# Editing a minibinder against a HipA N-terminal subdomain 1 protein

The target is a HipA N-terminal subdomain 1 domain-containing protein from Campylobacterota, possibly just one domain of it.

Target sequence: MQRAKVFRNSIFTGLLTKLDENSYSFVYNKEYLSKDNSKAISLTFPLQEEEFTSKNLFPFFYNLLAEGKLKDIQCKELRIDKNDDFSRLLLTTKENTIGSITIEKDEI

Starting binder, 87 residues: MRKKVLKILEEYLEEGKKIQRKYNNLGEKTVEEARRLAREFDKLNEKYERRIKGLGLSEEEEWNYALYVDKVGQGAAIVQQFIEQNQ

Backbone model:
């Protein structure tokens, strides 16, 4: 089981969890939901208390990953399996470069 | 995935890219111009939600629709970030 903290504009929004190879969840932090001006991290993750579940890495997070030659370079430099999308997410999105989203490993 | 659905998703993405190019091609960006383009993204999203709603998407098609929504959303997020930083 691996877990990540998801930030928007450096504000903690929620937890992304990979439970196993076929089970993912995202849940918004309750304090984030309670703020009047909080915004959903995407149209596919409307603000709600209920967790989101998926058999695959959610499209939103999948879209944050590099593709093509940049993917190959990152995987070689970071020594990660090209097929391990969750580990790539944790290692390549620690700093916000586009879209205000950053992701940190949550040590369990 | 049905070719009809893929064609609609590709049209959606291309329309989103046109809005992003409008944003990128602004000389000096202002909050007013950025808000206008953010509304264009909203209208685009509403248009394609209506077109997709009637098609009875499979699980695969739903996953792909979400993928395209989030691709277009990356462009919209850049515009929204500018608004938030300069309001």
């Amino acid at each position: 089981m691996q877990r990540a903290k998801v930030f928007r504009n450096s504000i903690f929004t929620g937890l992304l969890t990979k439970l196993d190879e076929n089970s993912y969840s995202f849940v918004y932090n309750k304090e984030y939901l309670s703020k009047d001006n909080s915004k959903a991290i995407s149209l596919t993750f409307p603000l709600q208390e209920e967790e989101f579940t998926s058999k695959n890495l959610f499209p939103f997070f999948y879209n944050l990953l590099a593709e093509g030659k940049l993917k190959d370079i990152q995987c070689k430099e970071l020594r990660i399996d090209k097929n391990d999308d969750f580990s790539r997410l944790l290692l390549t999105t620690k700093e916000n470069t586009i879209g205000s989203i950053t992701i940190e490993k949550d040590e369990i | 995935m049905r070719k009809k659905v893929l064609k609609i998703l590709e049209e959606y993405l291309e329309e989103g890219k046109k809005i992003q190019r409008k944003y990128n091609n602004l000389g000096e960006k202002t909050v007013e111009e950025a808000r206008r383009l953010a509304r264009e993204f909203d209208k685009l999203n509403e248009k394609y939600e209506r077109r997709i709603k009637g098609l009875g998407l499979s699980e695969e098609e739903e996953w792909n629709y979400a993928l395209y929504v989030d691709k277009v959303g990356q462009g919209a997020a850049i515009v929204q970030q500018f608004i938030e930083q300069n309001q």

The site combines a helical stretch of the target (P59, F60, Y62, N63, L64), loop residues including N9, K39, S42 to T44, N56, L57 and I98, and strand residues R8 and S100. The binder faces it mainly with helix 3. All structures here are computed, and effects on binding are judged from those models, without measurement. Each round edits the best design so far, called the parent.

## 1. K71R

Binder K71, on helix 3, only grazes target N63. With K71R, the modelled binder appears to bind about as tightly. The arginine hydrogen-bonds to target N63 and forms a salt bridge with target E67, perhaps only repaying the cost of shedding water. The parent stays.

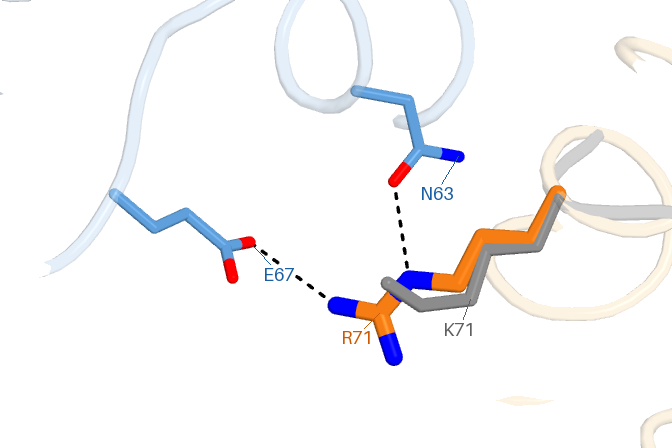
K71R near target N63 and E67, with the old side chain gray, the new one orange and target residues blue. Throughout, dashed lines are the polar contacts of just the one model drawn; the text counts only contacts that most of the models share.

## 2. D70A

Binder D70, on helix 3, hydrogen-bonds to target S42, T44 and the F60 backbone, and rests against T44 and F60. D70A is expected to weaken binding greatly and is dropped. No reliable bound arrangement emerges, probably because a methyl group cannot sustain that polar network.

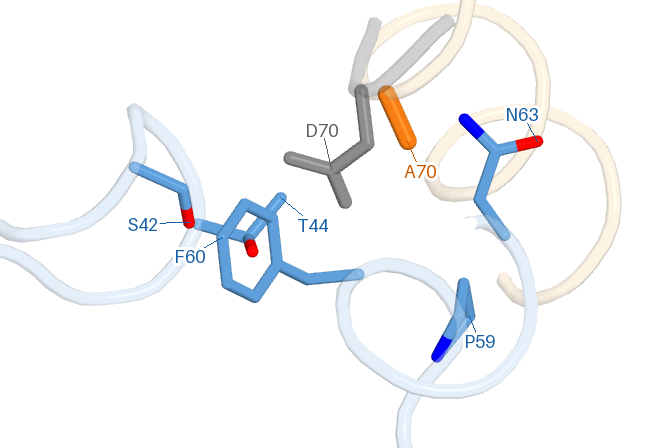
D70A with target S42, T44, P59, F60 and N63.

## 3. N45Y

Binder N45, on helix 2, lies against target L43. With N45Y, predicted binding improves, and this becomes the parent. Tyrosine meets the same leucine, and its ring plausibly covers that nonpolar side chain better than a small amide does. Binder Q80 also gains contact with target K39.

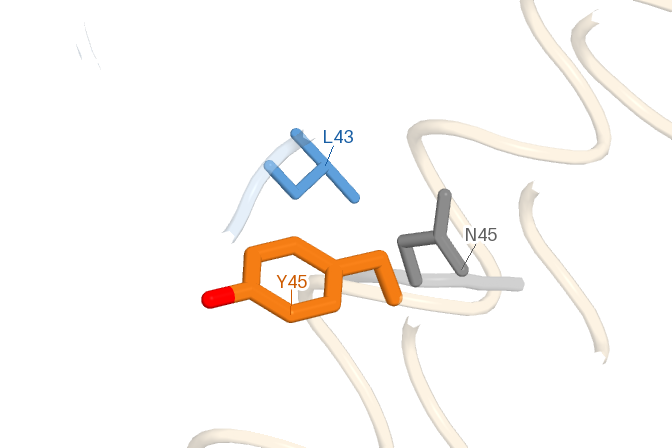
N45Y beside target L43.

## 4. Q74F

Binder Q74, on helix 3, hydrogen-bonds to the target's N63 backbone and touches its I98. The Q74F variant roughly keeps its predicted affinity, so the parent stands. The ring contacts target F60, N63, L64 and I98; binder K71 gains a hydrogen bond to N63, while binder Q80 leaves target K39. The added packing may simply offset the losses.

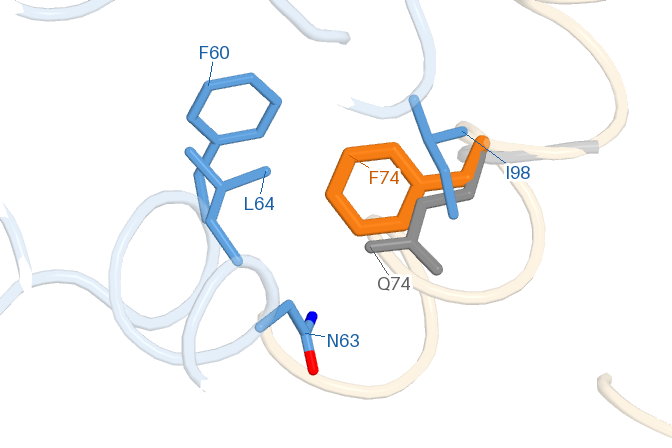
Q74F among target F60, N63, L64 and I98.

## 5. D70P

D70P replaces the binder aspartate that bonds to target S42, T44 and F60. Computed affinity falls far below the parent's, and the edit is discarded. The binder cannot be placed with confidence. Proline may distort the helix, but alanine fares badly too, so the missing carboxylate is the likely common cause.

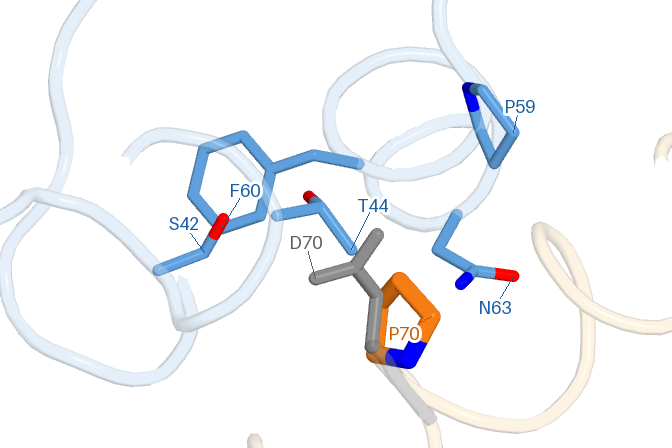
D70P laid onto the parent's pose, with target S42, T44, P59, F60 and N63.

## 6. E84D

Binder E84, late in helix 3, makes a salt bridge with target R8, hydrogen-bonds to N9 and touches K39. Checked computationally, E84D looks like a downgrade and is not kept. Aspartate only brushes those target residues. The charge is unchanged, so shorter reach is the likely problem.

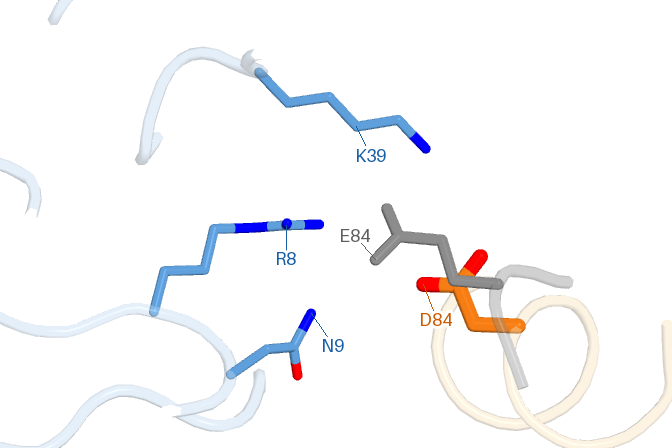
E84D with target R8, N9 and K39.

## 7. Q80E/Q81I

On helix 3, binder Q80 touches target K39, and binder Q81 hydrogen-bonds to target S100. With Q80E/Q81I, the binder is predicted to bind more tightly, and both edits carry forward. E80 merely grazes target R8, I81 settles against target N9 and S100, and binder E84 loses its bond to N9. Isoleucine packing or added negative charge near basic residues could help, but the edits are not separated.

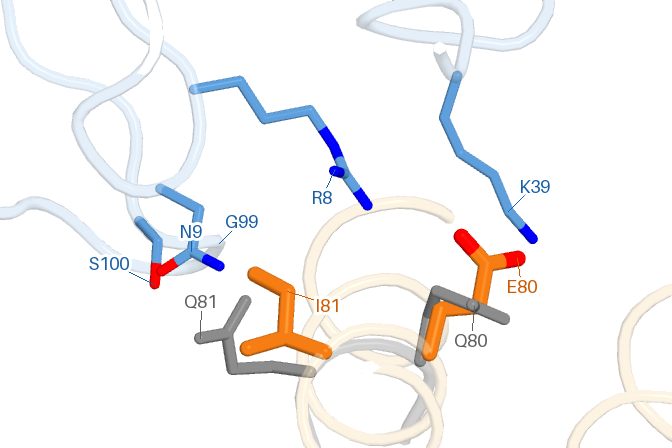
Q80E/Q81I with target R8, N9, K39, G99 and S100.

## 8. A66I

Binder A66, on helix 3, sits against target P59. A66I is expected to leave binding about as is, and the parent remains. Isoleucine reaches target T44 as well as P59, but binder W63 loses its hydrogen bond to the target's L57 backbone. These changes may cancel.

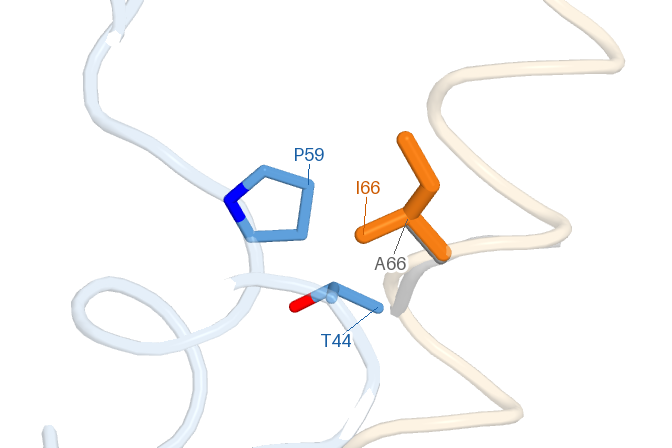
A66I beside target T44 and P59.

## 9. W63Y

Binder W63, on helix 3, bonds to the target's L57 backbone and lies against its P59 and Y62. With W63Y, modelled binding improves, giving a new parent. Tyrosine keeps the L57 bond and P59 contact, and trades Y62 for target N56. Binder I78 gains contact with target I98, while binder L67 loses packing against target N63. The smaller ring may suit this loop better.

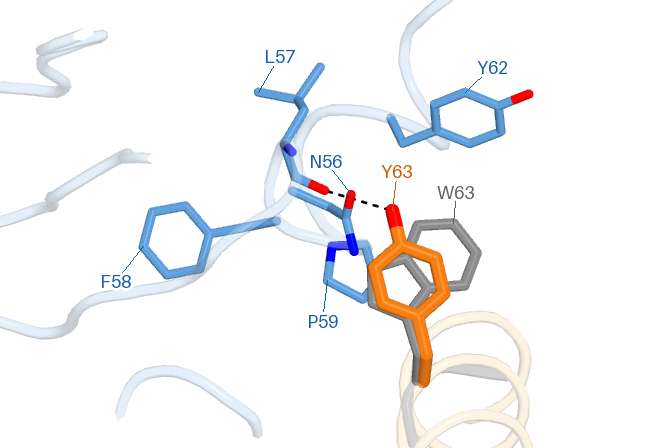
W63Y with target N56, L57, F58, P59 and Y62.

## 10. Q74F

In this parent, binder Q74 touches target I98. The Q74F variant again keeps about the same predicted affinity and is set aside. Phenylalanine meets target F60, N63, L64 and I98, and binder K71 bonds to N63, but binder Y63 and I78 lose target N56 and I98, respectively. Local gains again seem to be paid for elsewhere.

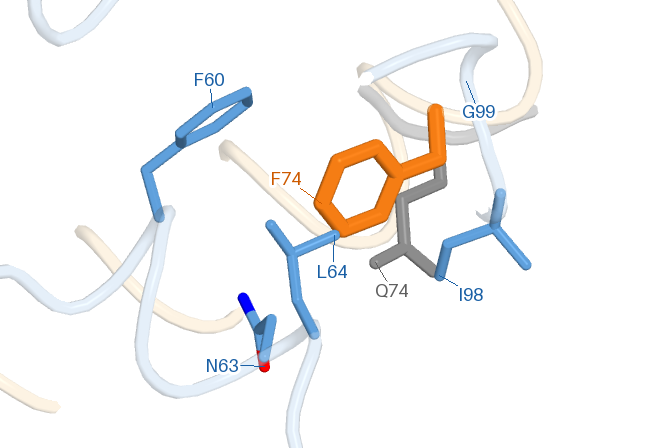
Q74F with target F60, N63, L64, I98 and G99.

## 11. V69A/E84T

Binder V69, on helix 3, nestles against target L43 and T44, while binder E84 pairs with target R8. For V69A/E84T, computed affinity falls sharply, so the parent stays. The model finds no dependable complex. Lost nonpolar packing, the lost salt bridge or both could be responsible.

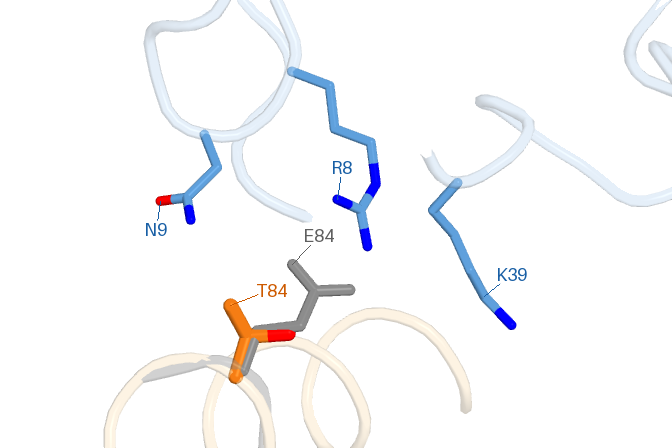
E84T laid onto the parent's pose, with target R8, N9 and K39.

## 12. Y63F/D70N

Binder Y63 touches target N56 and P59 and bonds to the L57 backbone; binder D70 bonds to target S42, T44 and the F60 backbone. In the model, Y63F/D70N looks like a large downgrade and is rejected. F63 retains only P59. N70 still bonds to S42 and T44 and touches F60, but lacks the backbone bond. Binder I78 and I81 also lose target I98 and N9, respectively. Each edit removes a bond to the target backbone, so either could contribute.

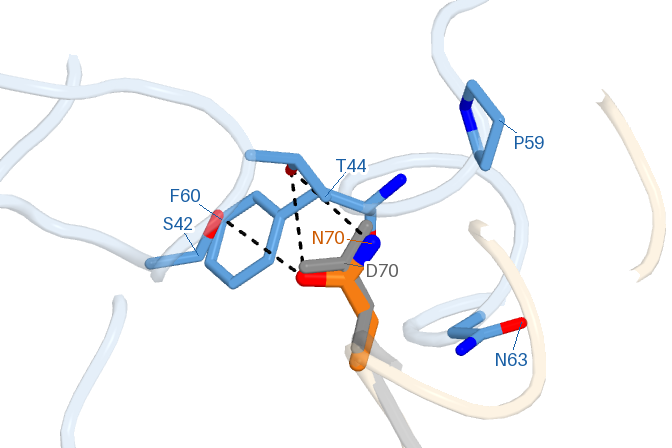
D70N with target S42, T44, P59, F60 and N63.

## 13. Y63I/L67F

Binder Y63 engages target N56, L57 and P59. One turn along, binder L67 touches target P59 and Y62 and bonds through its own backbone to target N63. With Y63I/L67F, the binder is predicted to bind far less tightly, and neither edit is kept. F67 preserves leucine's contacts and adds packing against N63, whereas I63 scarcely reaches P59. This points toward the lost tyrosine, without isolating it.

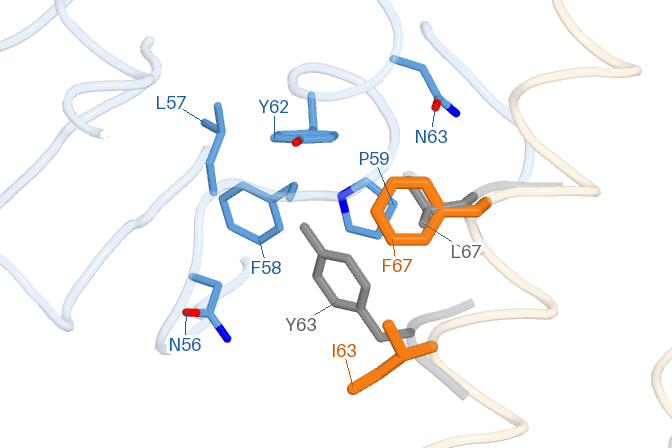
Y63I/L67F with target N56, L57, F58, P59, Y62 and N63.

## 14. K18E

Binder K18, on helix 1, has no lasting contact with the target. K18E is expected to leave binding essentially unchanged, and the parent stands. Glutamate makes no lasting contact either, so the charge reversal is probably too distant to matter.

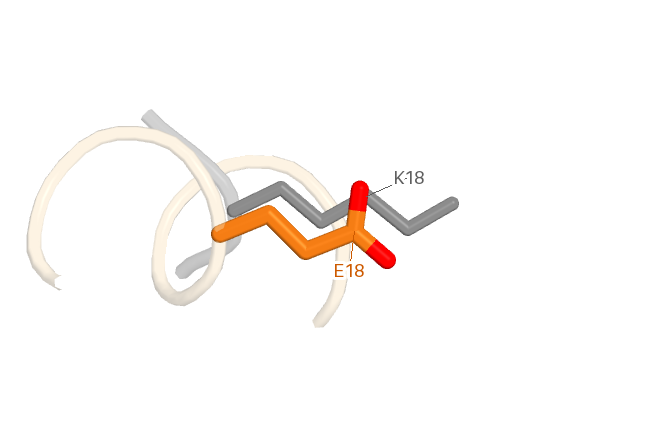
K18E, with no target residue close enough to draw.

## 15. D42K/A66K

Binder D42, on helix 2, makes no consistent target contact, and binder A66 touches target P59. With D42K/A66K, predicted binding improves, and both edits enter the parent. K42 also stays off the target, while K66 lies against target T44 and P59. Lysine's hydrocarbon stem may supply useful packing, though the altered charge at either position could matter too.

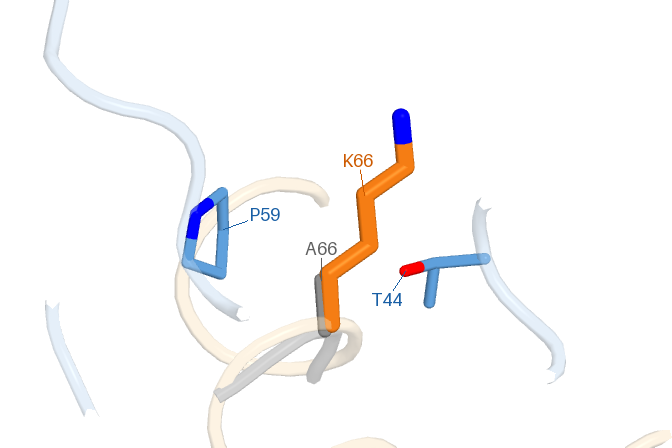
A66K beside target T44 and P59.

## 16. E49D/Q74N

Binder E49, on helix 2, has no persistent target contact; binder Q74 bonds to the target's N63 backbone and touches its I98. The E49D/Q74N variant loses predicted affinity and is dropped. D49 stays off the target, and N74 keeps only I98. Binder E80 gains a salt bridge with target K39, while binder Y63 loses target N56. Asparagine is probably too short for the backbone bond, although E49D may share the blame.

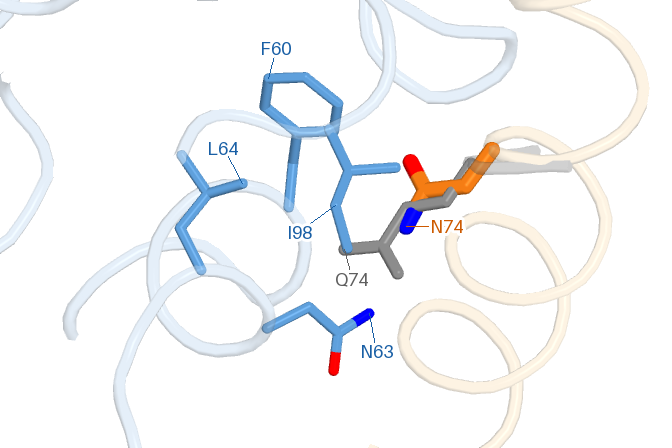
Q74N with target F60, N63, L64 and I98.

## 17. K66I

Binder K66 rests on target T44 and P59. For K66I, computed affinity falls relative to the parent, so lysine stays. Isoleucine touches the same residues, so direct contacts do not explain the drop, but binder Y63 loses target N56. As in round 8, the branched side chain may disturb binder position 63.

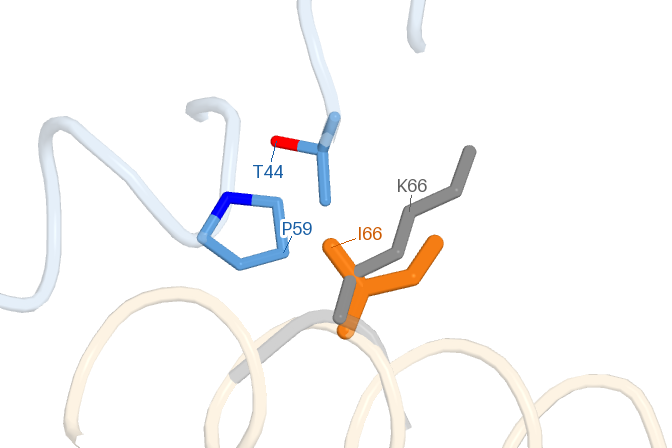
K66I beside target T44 and P59.

## The resulting design

The best design comes from round 15. It carries D42K/N45Y/W63Y/A66K/Q80E/Q81I and is predicted to bind far better than the start, with a confidently modelled interface.

Final sequence: MRKKVLKILEEYLEEGKKIQRKYNNLGEKTVEEARRLAREFKKLYEKYERRIKGLGLSEEEEYNYKLYVDKVGQGAAIVEIFIEQNQ

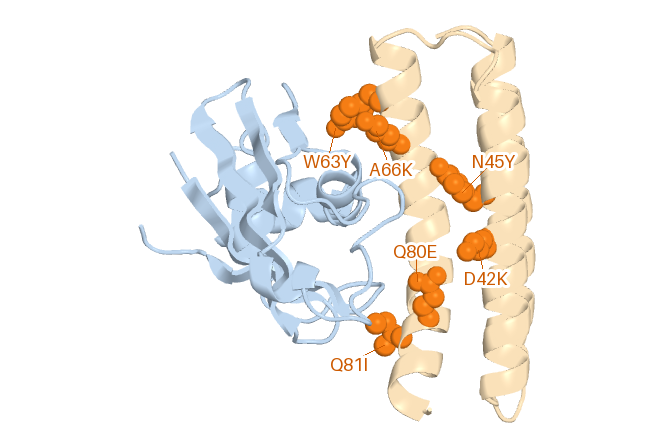
The whole final complex, with the target pale blue, the binder pale orange and side chains that differ from the start as orange spheres.

## What this target wants

The predictions favor a helix anchored by binder D70, whose carboxylate bonds to target S42, T44 and the F60 backbone. They prefer tyrosine at binder position 63, for the target's L57 backbone and P59, and at position 45, over target L43. Binder K66, L67 and V69 supply the surrounding packing, with lysine preferred to isoleucine at 66.

Further along, the favored design places binder Q74 at the target's N63 backbone, nonpolar I78 on target I98, and I81, introduced together with E80, on target N9 and S100. Binder E84 has the length to reach target R8, and binder Q85 bonds to target N9.

The predictions disfavor alanine or proline at binder position 70 and a shorter acid at 84. Paired edits also warn against removing Y63 or shrinking V69 or Q74. Extra contacts alone, as with K71R or Q74F, bring no clear predicted gain.